Target (TonB-like protein from Gallaecimonas pentaromativorans): MKRILLPALLALAGCSEQPEPQACQGLAACAAQMQQRVVSHADWVCHPELAQYLVVVTVRLDRQGQALGLGVSHSSGNSMVDNQSLEAVQQSLPLYEVSSLSDADFAEASEINFTFAGLDR
Starting binder (a nanobody): QVQLVESGGGLVQTGGSLRLSCAASGRSFSLYAMGWFRQAPGKEREFVSSIMPVGDNTFYANSVKGRFTISRDNAKNTVYLQMNSLKAEDTAVYYCAAARGVFFSSGGLVVYDYWGQGTQVTVSS

Here is the predicted structure of the unmutated complex.
């Protein structure tokens, strides 16, 4: 099934864009792809009134990119912001990018910290 | 968008000390992981040190552990690298970098989005 971008999703392109599926090679490229996918699900980062918040969500992964543990490791102090950030990681599972990594790179990527921060205005 | 400007480089003798500063422009400095990298002529850029936006977690390349200390001052939008017991092999252009994305708990590989222009450090015997 081809990915179909609805007009509403294209209207959100100015803050986050749905990345196209693609293979990544190497830890840095895979980390960048995972970040882009995860942040695309966190609508709050696009709202200027929420730009002061910082959330860190930590996930432990198996070799297939499924979560062995998931949680907010740094709260923004705002439960809606925290929950949306947690849900953004959940909606990105499995983080399949890790399955292409070498064993050494996967050991490093088996616990990932995703930082969600509002955009500069 | 953040802009980074390094300062504090210079010529120093072996065993000496220097303190590098990186001034960041833009809102939300406190939200970024900050890092220092260095590149000697003819070599690839290498990681030196990083500091996370939360918990003051710091990370160091093995070659600099115990000699270099990274710190940040969020009120001044500045990250520092204190370099002690300098060696000739520390000679390089030092770059400040900032990242807002993903970081690993080991701190070794972070995708840095913004880079400074660099400051030269030269260690002579």
């Amino acid at each position: 099934m081809k990915r179909i971008l609805l007009p509403a999703l294209l209207a959100l392109a100015g803050c986050s864009e749905q990345p196209e599926p693609q293979a990544c090679q190497g830890l840095a490229a895979c980390a960048a792809q995972m970040q882009q996918r995860v942040v695309s699900h966190a609508d709050w980062v696009c709202h200027p009134e929420l730009a002061q918040y910082l959330v860190v969500v930590t996930v432990r992964l198996d070799r297939q990119g499924q979560a062995l543990g998931l949680g907010v490791s740094h709260s923004s102090g705002n439960s809606m912001v925290d929950n949306q950030s947690l849900e953004a990681v959940q909606q990105s599972l499995p983080l399949y990018e890790v399955s292409s990594l070498s064993d050494a790179d996967f050991a490093e990527a088996s616990e990932i910290n995703f930082t969600f921060a509002g955009l500069d205005r | 968008q953040v802009q980074l400007v390094e300062s504090g480089g210079g010529l120093v003798q072996t065993g000496g000390s220097l303190r590098l500063s990186c001034a960041a422009s833009g809102r939300s400095f406190s939200l970024y992981a900050m890092g220092w990298f260095r590149q000697a002529p003819g070599k690839e850029r290498e990681f030196v040190s990083s500091i996370m936006p939360v918990g003051d977690n710091t990370f160091y390349a093995n070659s600099v552990k115990g000699r270099f200390t990274i710190s940040r001052d969020n009120a001044k939008n500045t990250v520092y690298l204190q370099m002690n017991s300098l060696k000739a092999e520390d000679t390089a252009v030092y770059y400040c970098a900032a990242a807002r994305g993903v970081f690993f708990s080991s701190g070794g590989l972070v995708v840095y989005d913004y880079w400074g222009q660099g400051t030269q450090v030269t260690v002579s015997s």

Both chains are numbered sequentially from their first residue, so the nanobody numbers don't follow an antibody scheme. The site on the target combined a helix, Leu27 to Val39, lined with mostly small or greasy side chains, and a strand, Glu111 to Ala117, where greasy and polar residues alternated. A loop with acidic Asp120 followed the strand. All structures and outcomes here were computed, not measured: each variant was judged by how favorably a structure prediction model rated its interface. The starting binder had no reliable predicted placement. Each step tried one edit on the best design so far, the template.

## Step 1: valine in place of Arg27

Arg27 sat in CDR1 of the binder. With the placement uncertain, no contact could be assigned to it. The edit swapped a long, positive side chain for a short, greasy one.

It was predicted to leave binding about unchanged, so Arg27 stayed. Val27 had no dependable contacts either, and the model offered no explanation.

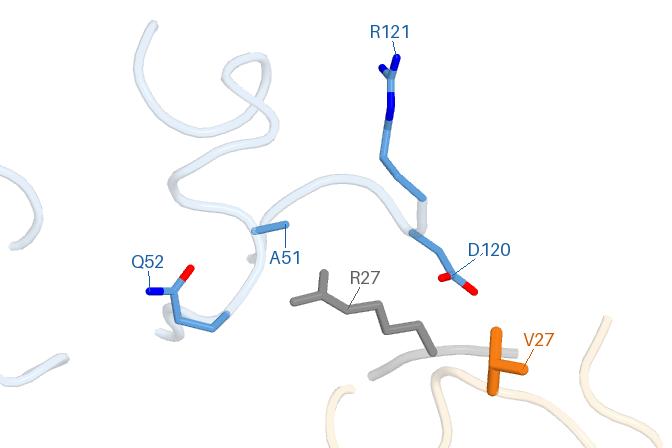
Valine in place of Arg27, old side chain gray and new one orange, near target residues Ala51, Gln52, Asp120 and Arg121 in blue. The close-ups each come from a single predicted structure, whose polar contacts are dashed; the discussion ignores those that don't recur across predictions.

## Step 2: asparagine in place of Ser106

Ser106 was in CDR3, again without a trustworthy contact. Asparagine is larger and carries an amide.

The edit was predicted to boost binding and became part of the template. The Asn106 side chain hydrogen-bonded to the backbone of the target's Glu111 and Asn113 and to the Asn113 side chain, and it lay against Ile112. Probably the amide suited this strand because it is polar and has the reach to form several hydrogen bonds.

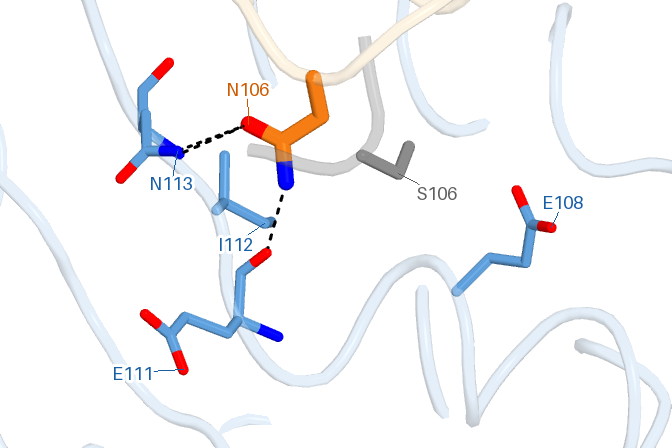
Asparagine in place of Ser106, with the old binder laid onto the new pose, near target residues Glu108, Glu111, Ile112 and Asn113.

## Step 3: tyrosine in place of Arg27

In the new template, Arg27 made only marginal contact with the target's Asp120. This edit traded its positive charge for an aromatic ring.

The variant was a better predicted binder, and Tyr27 was carried forward. Tyr27 rested against Asp120 more fully than arginine had. The likely gain was the broad surface of the ring.

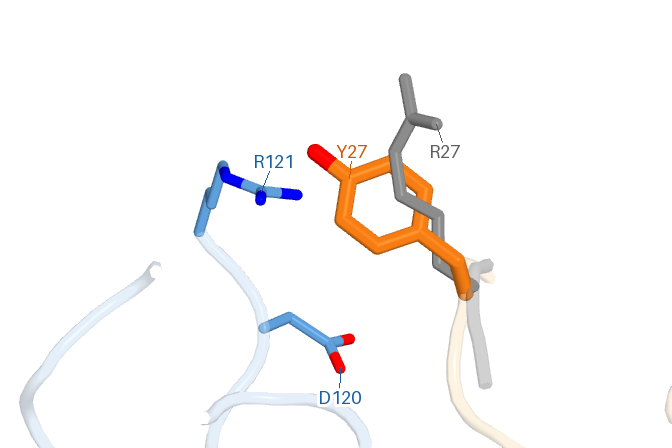
Tyrosine in place of Arg27, near target residues Asp120 and Arg121.

## Step 4: asparagine in place of Phe103

Phe103, in CDR3, paired backbone to backbone with the target's Thr115 and laid its ring against that residue. Asparagine is smaller and polar.

This edit was predicted to diminish binding, so Phe103 stayed. The backbone pairing survived, but the side chain's contact with Thr115 was gone. Elsewhere, Arg100 and Ser105 gained contacts with Asp120 and Asn113, while Tyr27 and Val111 lost theirs with Asp120 and Ala31. Losing the ring's surface is the probable cause.

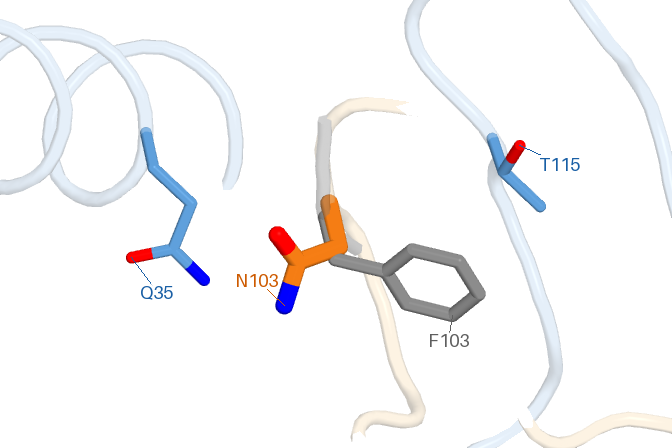
Asparagine in place of Phe103, near target residues Gln35 and Thr115.

## Step 5: arginine in place of Gly101

Gly101, in CDR3, paired backbone to backbone with the target's Ala117. The edit put a long, charged side chain where there had been none.

It was predicted to destabilize the complex, and the template kept its glycine. Arg101 touched Val39 and Leu119, and its backbone bonded to Gln35, but the pairing with Ala117 was lost, as was Leu31's contact there. Arginine's bulk may have pushed the loop out of place.

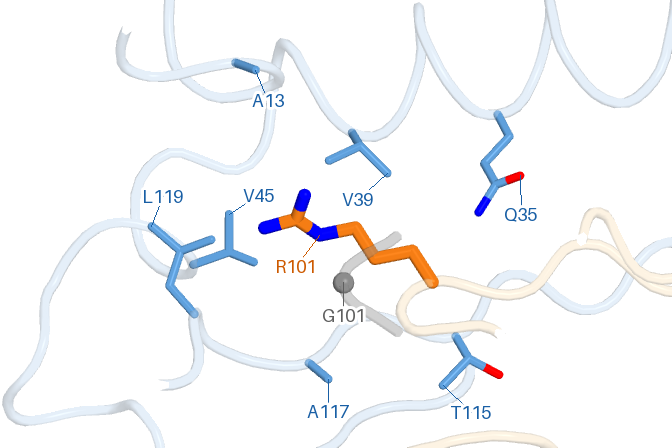
Arginine in place of Gly101, with the old binder laid onto the new pose, near target residues including Gln35, Val39, Ala117 and Leu119.

## Step 6: glutamine in place of Val111

Val111, late in CDR3, lay against Ala31, Ala32 and Gln35 on the target's helix. Glutamine is longer and polar.

The result was a better predicted binder, and Gln111 joined the template. It still touched Ala32 and Gln35 but no longer Ala31. A shorter contact list doesn't explain a gain; one possibility is that a polar side chain was more at ease beside polar Gln35.

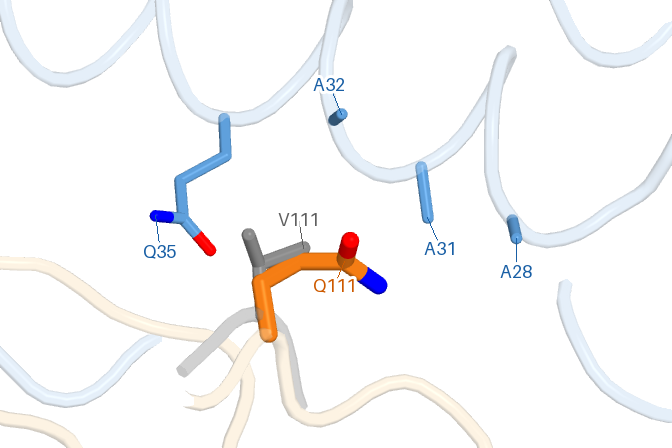
Glutamine in place of Val111, near target residues Ala28, Ala31, Ala32 and Gln35.

## Step 7: valine in place of Gly108

Gly108, in CDR3, only grazed the target's Glu108. Valine added a branched, greasy side chain.

Binding was predicted to diminish, and the edit was dropped. Val108 held no lasting contact with the target. So little had been there to lose that the contacts don't account for the drop; the added bulk may have restricted the loop.

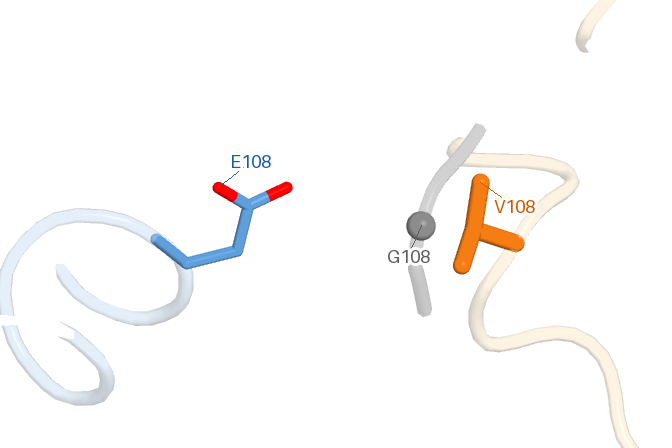
Valine in place of Gly108, near target residue Glu108.

## Step 8: aspartate in place of Asn106

The Asn106 gained in step 2 was hydrogen-bonded to the backbone of Glu111 and Asn113 and lay against Ile112. Aspartate is nearly the same size but negatively charged.

The variant was a poorer predicted binder, so asparagine remained. Asp106 kept to Asn113, bonding to its backbone and side chain, but lost Glu111 and Ile112. Phe104 also lost its contact with Met34. A negative charge near acidic Glu111 was probably unwelcome.

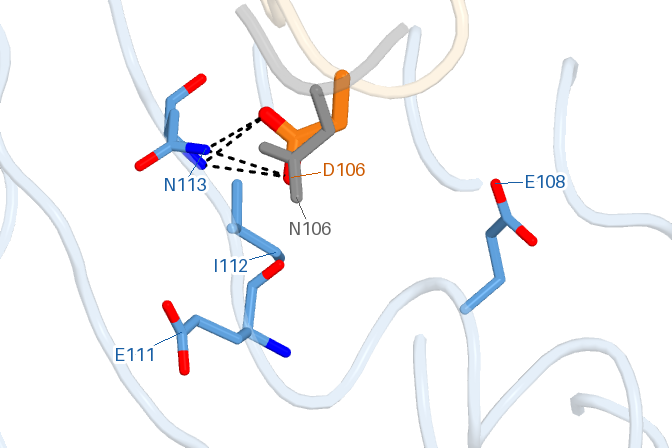
Aspartate in place of Asn106, near target residues Glu108, Glu111, Ile112 and Asn113.

## Step 9: aspartate in place of Ser105

Ser105, in CDR3, paired backbone to backbone with the target's Asn113, while its side chain bonded to the Asn113 backbone and to Thr115. Aspartate is larger and charged.

The edit was predicted to destabilize the complex severely, and Ser105 was kept. No reliable placement remained, so no new contacts can be described. Either the size or the charge could be to blame.

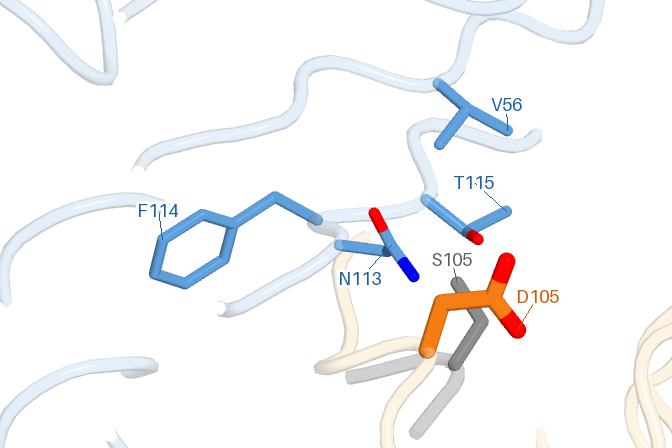
Aspartate in place of Ser105, near target residues Val56, Asn113, Phe114 and Thr115.

## Step 10: arginine in place of Tyr27

This edit restored the starting residue in the improved template, where Tyr27 made slight contact with Asp120.

It was a far poorer predicted binder, and tyrosine stayed. The predicted placement became unreliable. Opposite charge to Asp120 was evidently not enough, though the contacts can't say why the drop was so large.

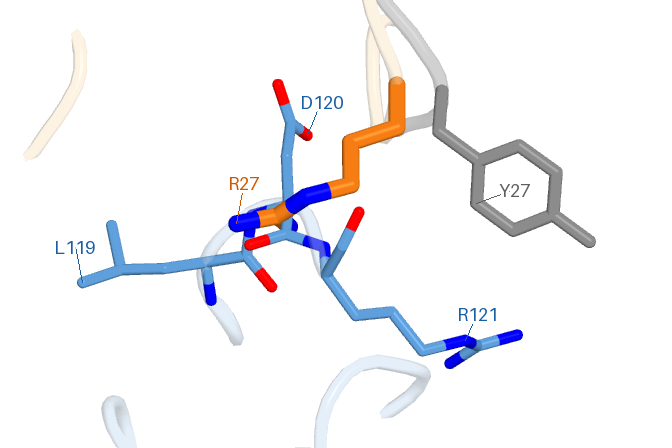
Arginine in place of Tyr27, with the variant laid onto the earlier design's pose, near target residues Leu119, Asp120 and Arg121.

## Step 11: aspartate in place of Tyr27

The same slight contact between Tyr27 and Asp120 was at stake, now with a small, negative side chain coming in.

Binding was predicted to diminish, and the template was unchanged. Asp27 had no lasting contact, although Gln1 and Arg100 picked up bonds to Asp120 and Gly118. Repulsion between two negative charges is a plausible reason.

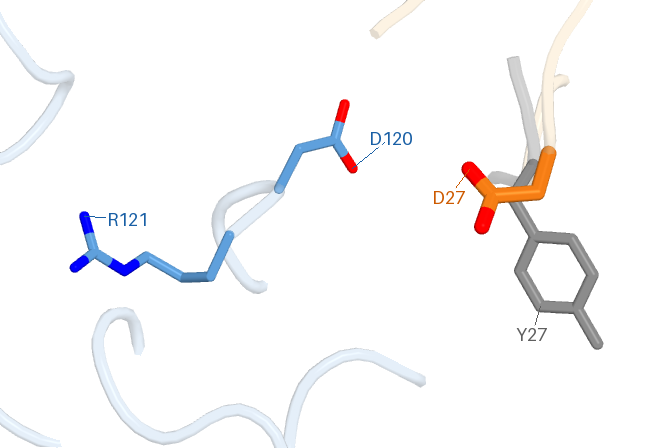
Aspartate in place of Tyr27, near target residues Asp120 and Arg121.

## Step 12: histidine in place of Tyr27

Histidine also has an aromatic ring, but a smaller one than the tyrosine that touched Asp120.

The complex was predicted to be greatly destabilized, so Tyr27 held its place. His27 made no steady contact, and Phe104 lost Gln35, even as Arg100 gained bonds to the backbone of Ala51 and Gly118. An aromatic ring alone was apparently not sufficient; tyrosine's greater size may matter.

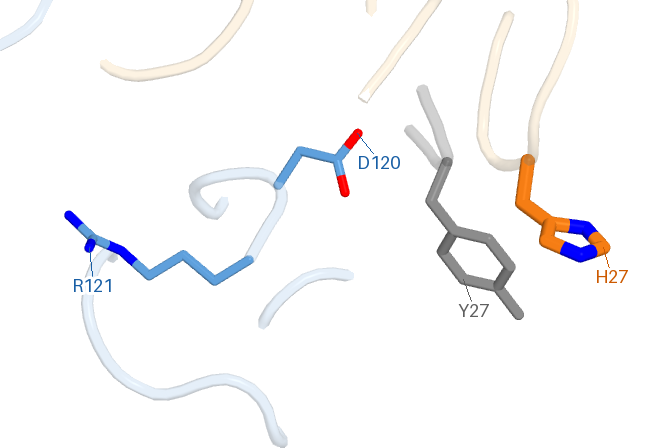
Histidine in place of Tyr27, near target residues Asp120 and Arg121.

## Step 13: methionine in place of Phe104

Phe104, in CDR3, filled a pocket formed by the target's Ala31, Met34, Gln35, Ile112 and Phe114. Methionine is also greasy, but flexible rather than flat.

This edit was predicted to boost binding and entered the template. Met104 touched the same five residues, and its backbone gained a hydrogen bond to Gln35. Its flexibility may have allowed a better fit.

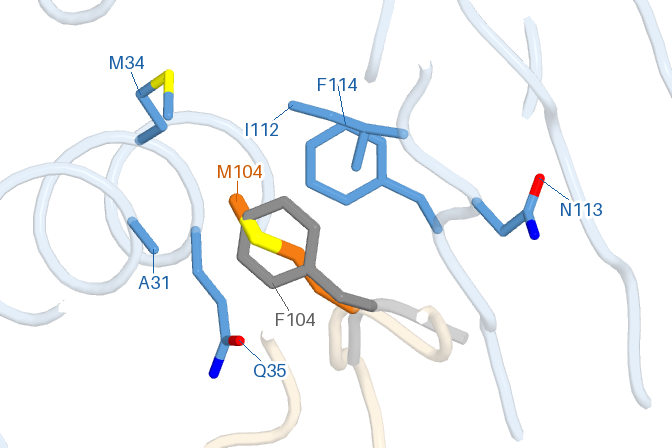
Methionine in place of Phe104, near target residues including Ala31, Met34, Gln35, Ile112 and Phe114.

## Step 14: asparagine in place of Ser105

Ser105 still had its backbone pairing with Asn113 and its side-chain bonds to the Asn113 backbone and Thr115. Asparagine is larger than serine but uncharged, unlike the aspartate of step 9.

It was a far poorer predicted binder, and serine stayed. Asn105 kept the backbone pairing and touched Asn113, but both side-chain bonds vanished. Since a neutral residue also failed, charge can't be the whole story; serine's small size probably matters.

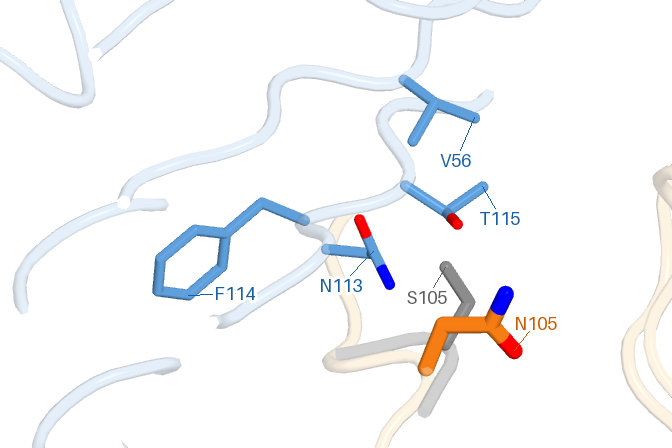
Asparagine in place of Ser105, near target residues Val56, Asn113, Phe114 and Thr115.

## Step 15: isoleucine in place of Phe103

Phe103 still paired with Thr115 through its backbone and covered it with its ring. Isoleucine is greasy but not aromatic.

Binding was predicted to fall sharply, and the edit was rejected. The backbone pairing persisted, but the side chain lost Thr115 and the whole pose shifted. As with asparagine in step 4, the missing piece was probably the broad ring, so greasiness alone didn't suffice.

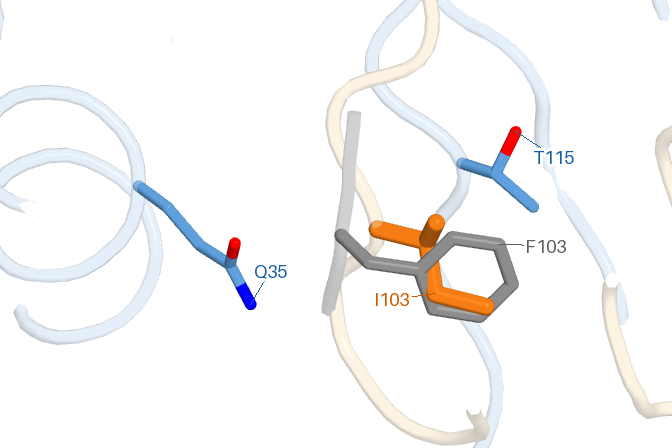
Isoleucine in place of Phe103, near target residues Gln35 and Thr115.

## The best design and what this target wants

The best design was the step 13 template, with Tyr27, Met104, Asn106 and Gln111. It was a far better predicted binder than the start, with a confidently predicted interface.

Final binder: QVQLVESGGGLVQTGGSLRLSCAASGYSFSLYAMGWFRQAPGKEREFVSSIMPVGDNTFYANSVKGRFTISRDNAKNTVYLQMNSLKAEDTAVYYCAAARGVFMSNGGLVQYDYWGQGTQVTVSS

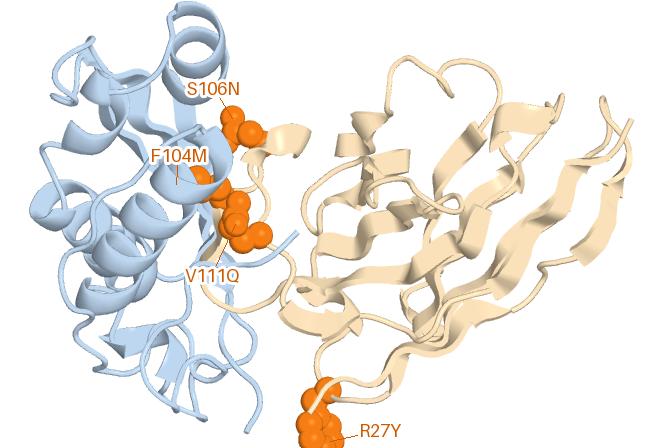
The whole final complex, target pale blue and binder pale orange, with the side chains that differ from the start as orange spheres.

The predictions favor a CDR3 that runs along the target's strand, with backbone pairing from Gly101 to Ala117, Phe103 to Thr115 and Ser105 to Asn113. Position 101 seems to want no bulk, judging by one arginine edit. Position 103 favors a broad aromatic ring, and position 105 a small hydroxyl side chain; both larger replacements there did badly. Position 104 wants a greasy side chain for the pocket between helix and strand, with methionine ahead of phenylalanine. Position 106 favors a neutral amide over serine or aspartate.

At the edges, position 111 favored glutamine over valine, for reasons that remain unclear, and position 27 favored tyrosine over arginine, aspartate and histidine beside Asp120. Arg100, never edited, formed a salt bridge with Asp120 in the final model. The edits to avoid are added negative charge at 27, 105 or 106, and bulk at 101 or, less certainly, 108.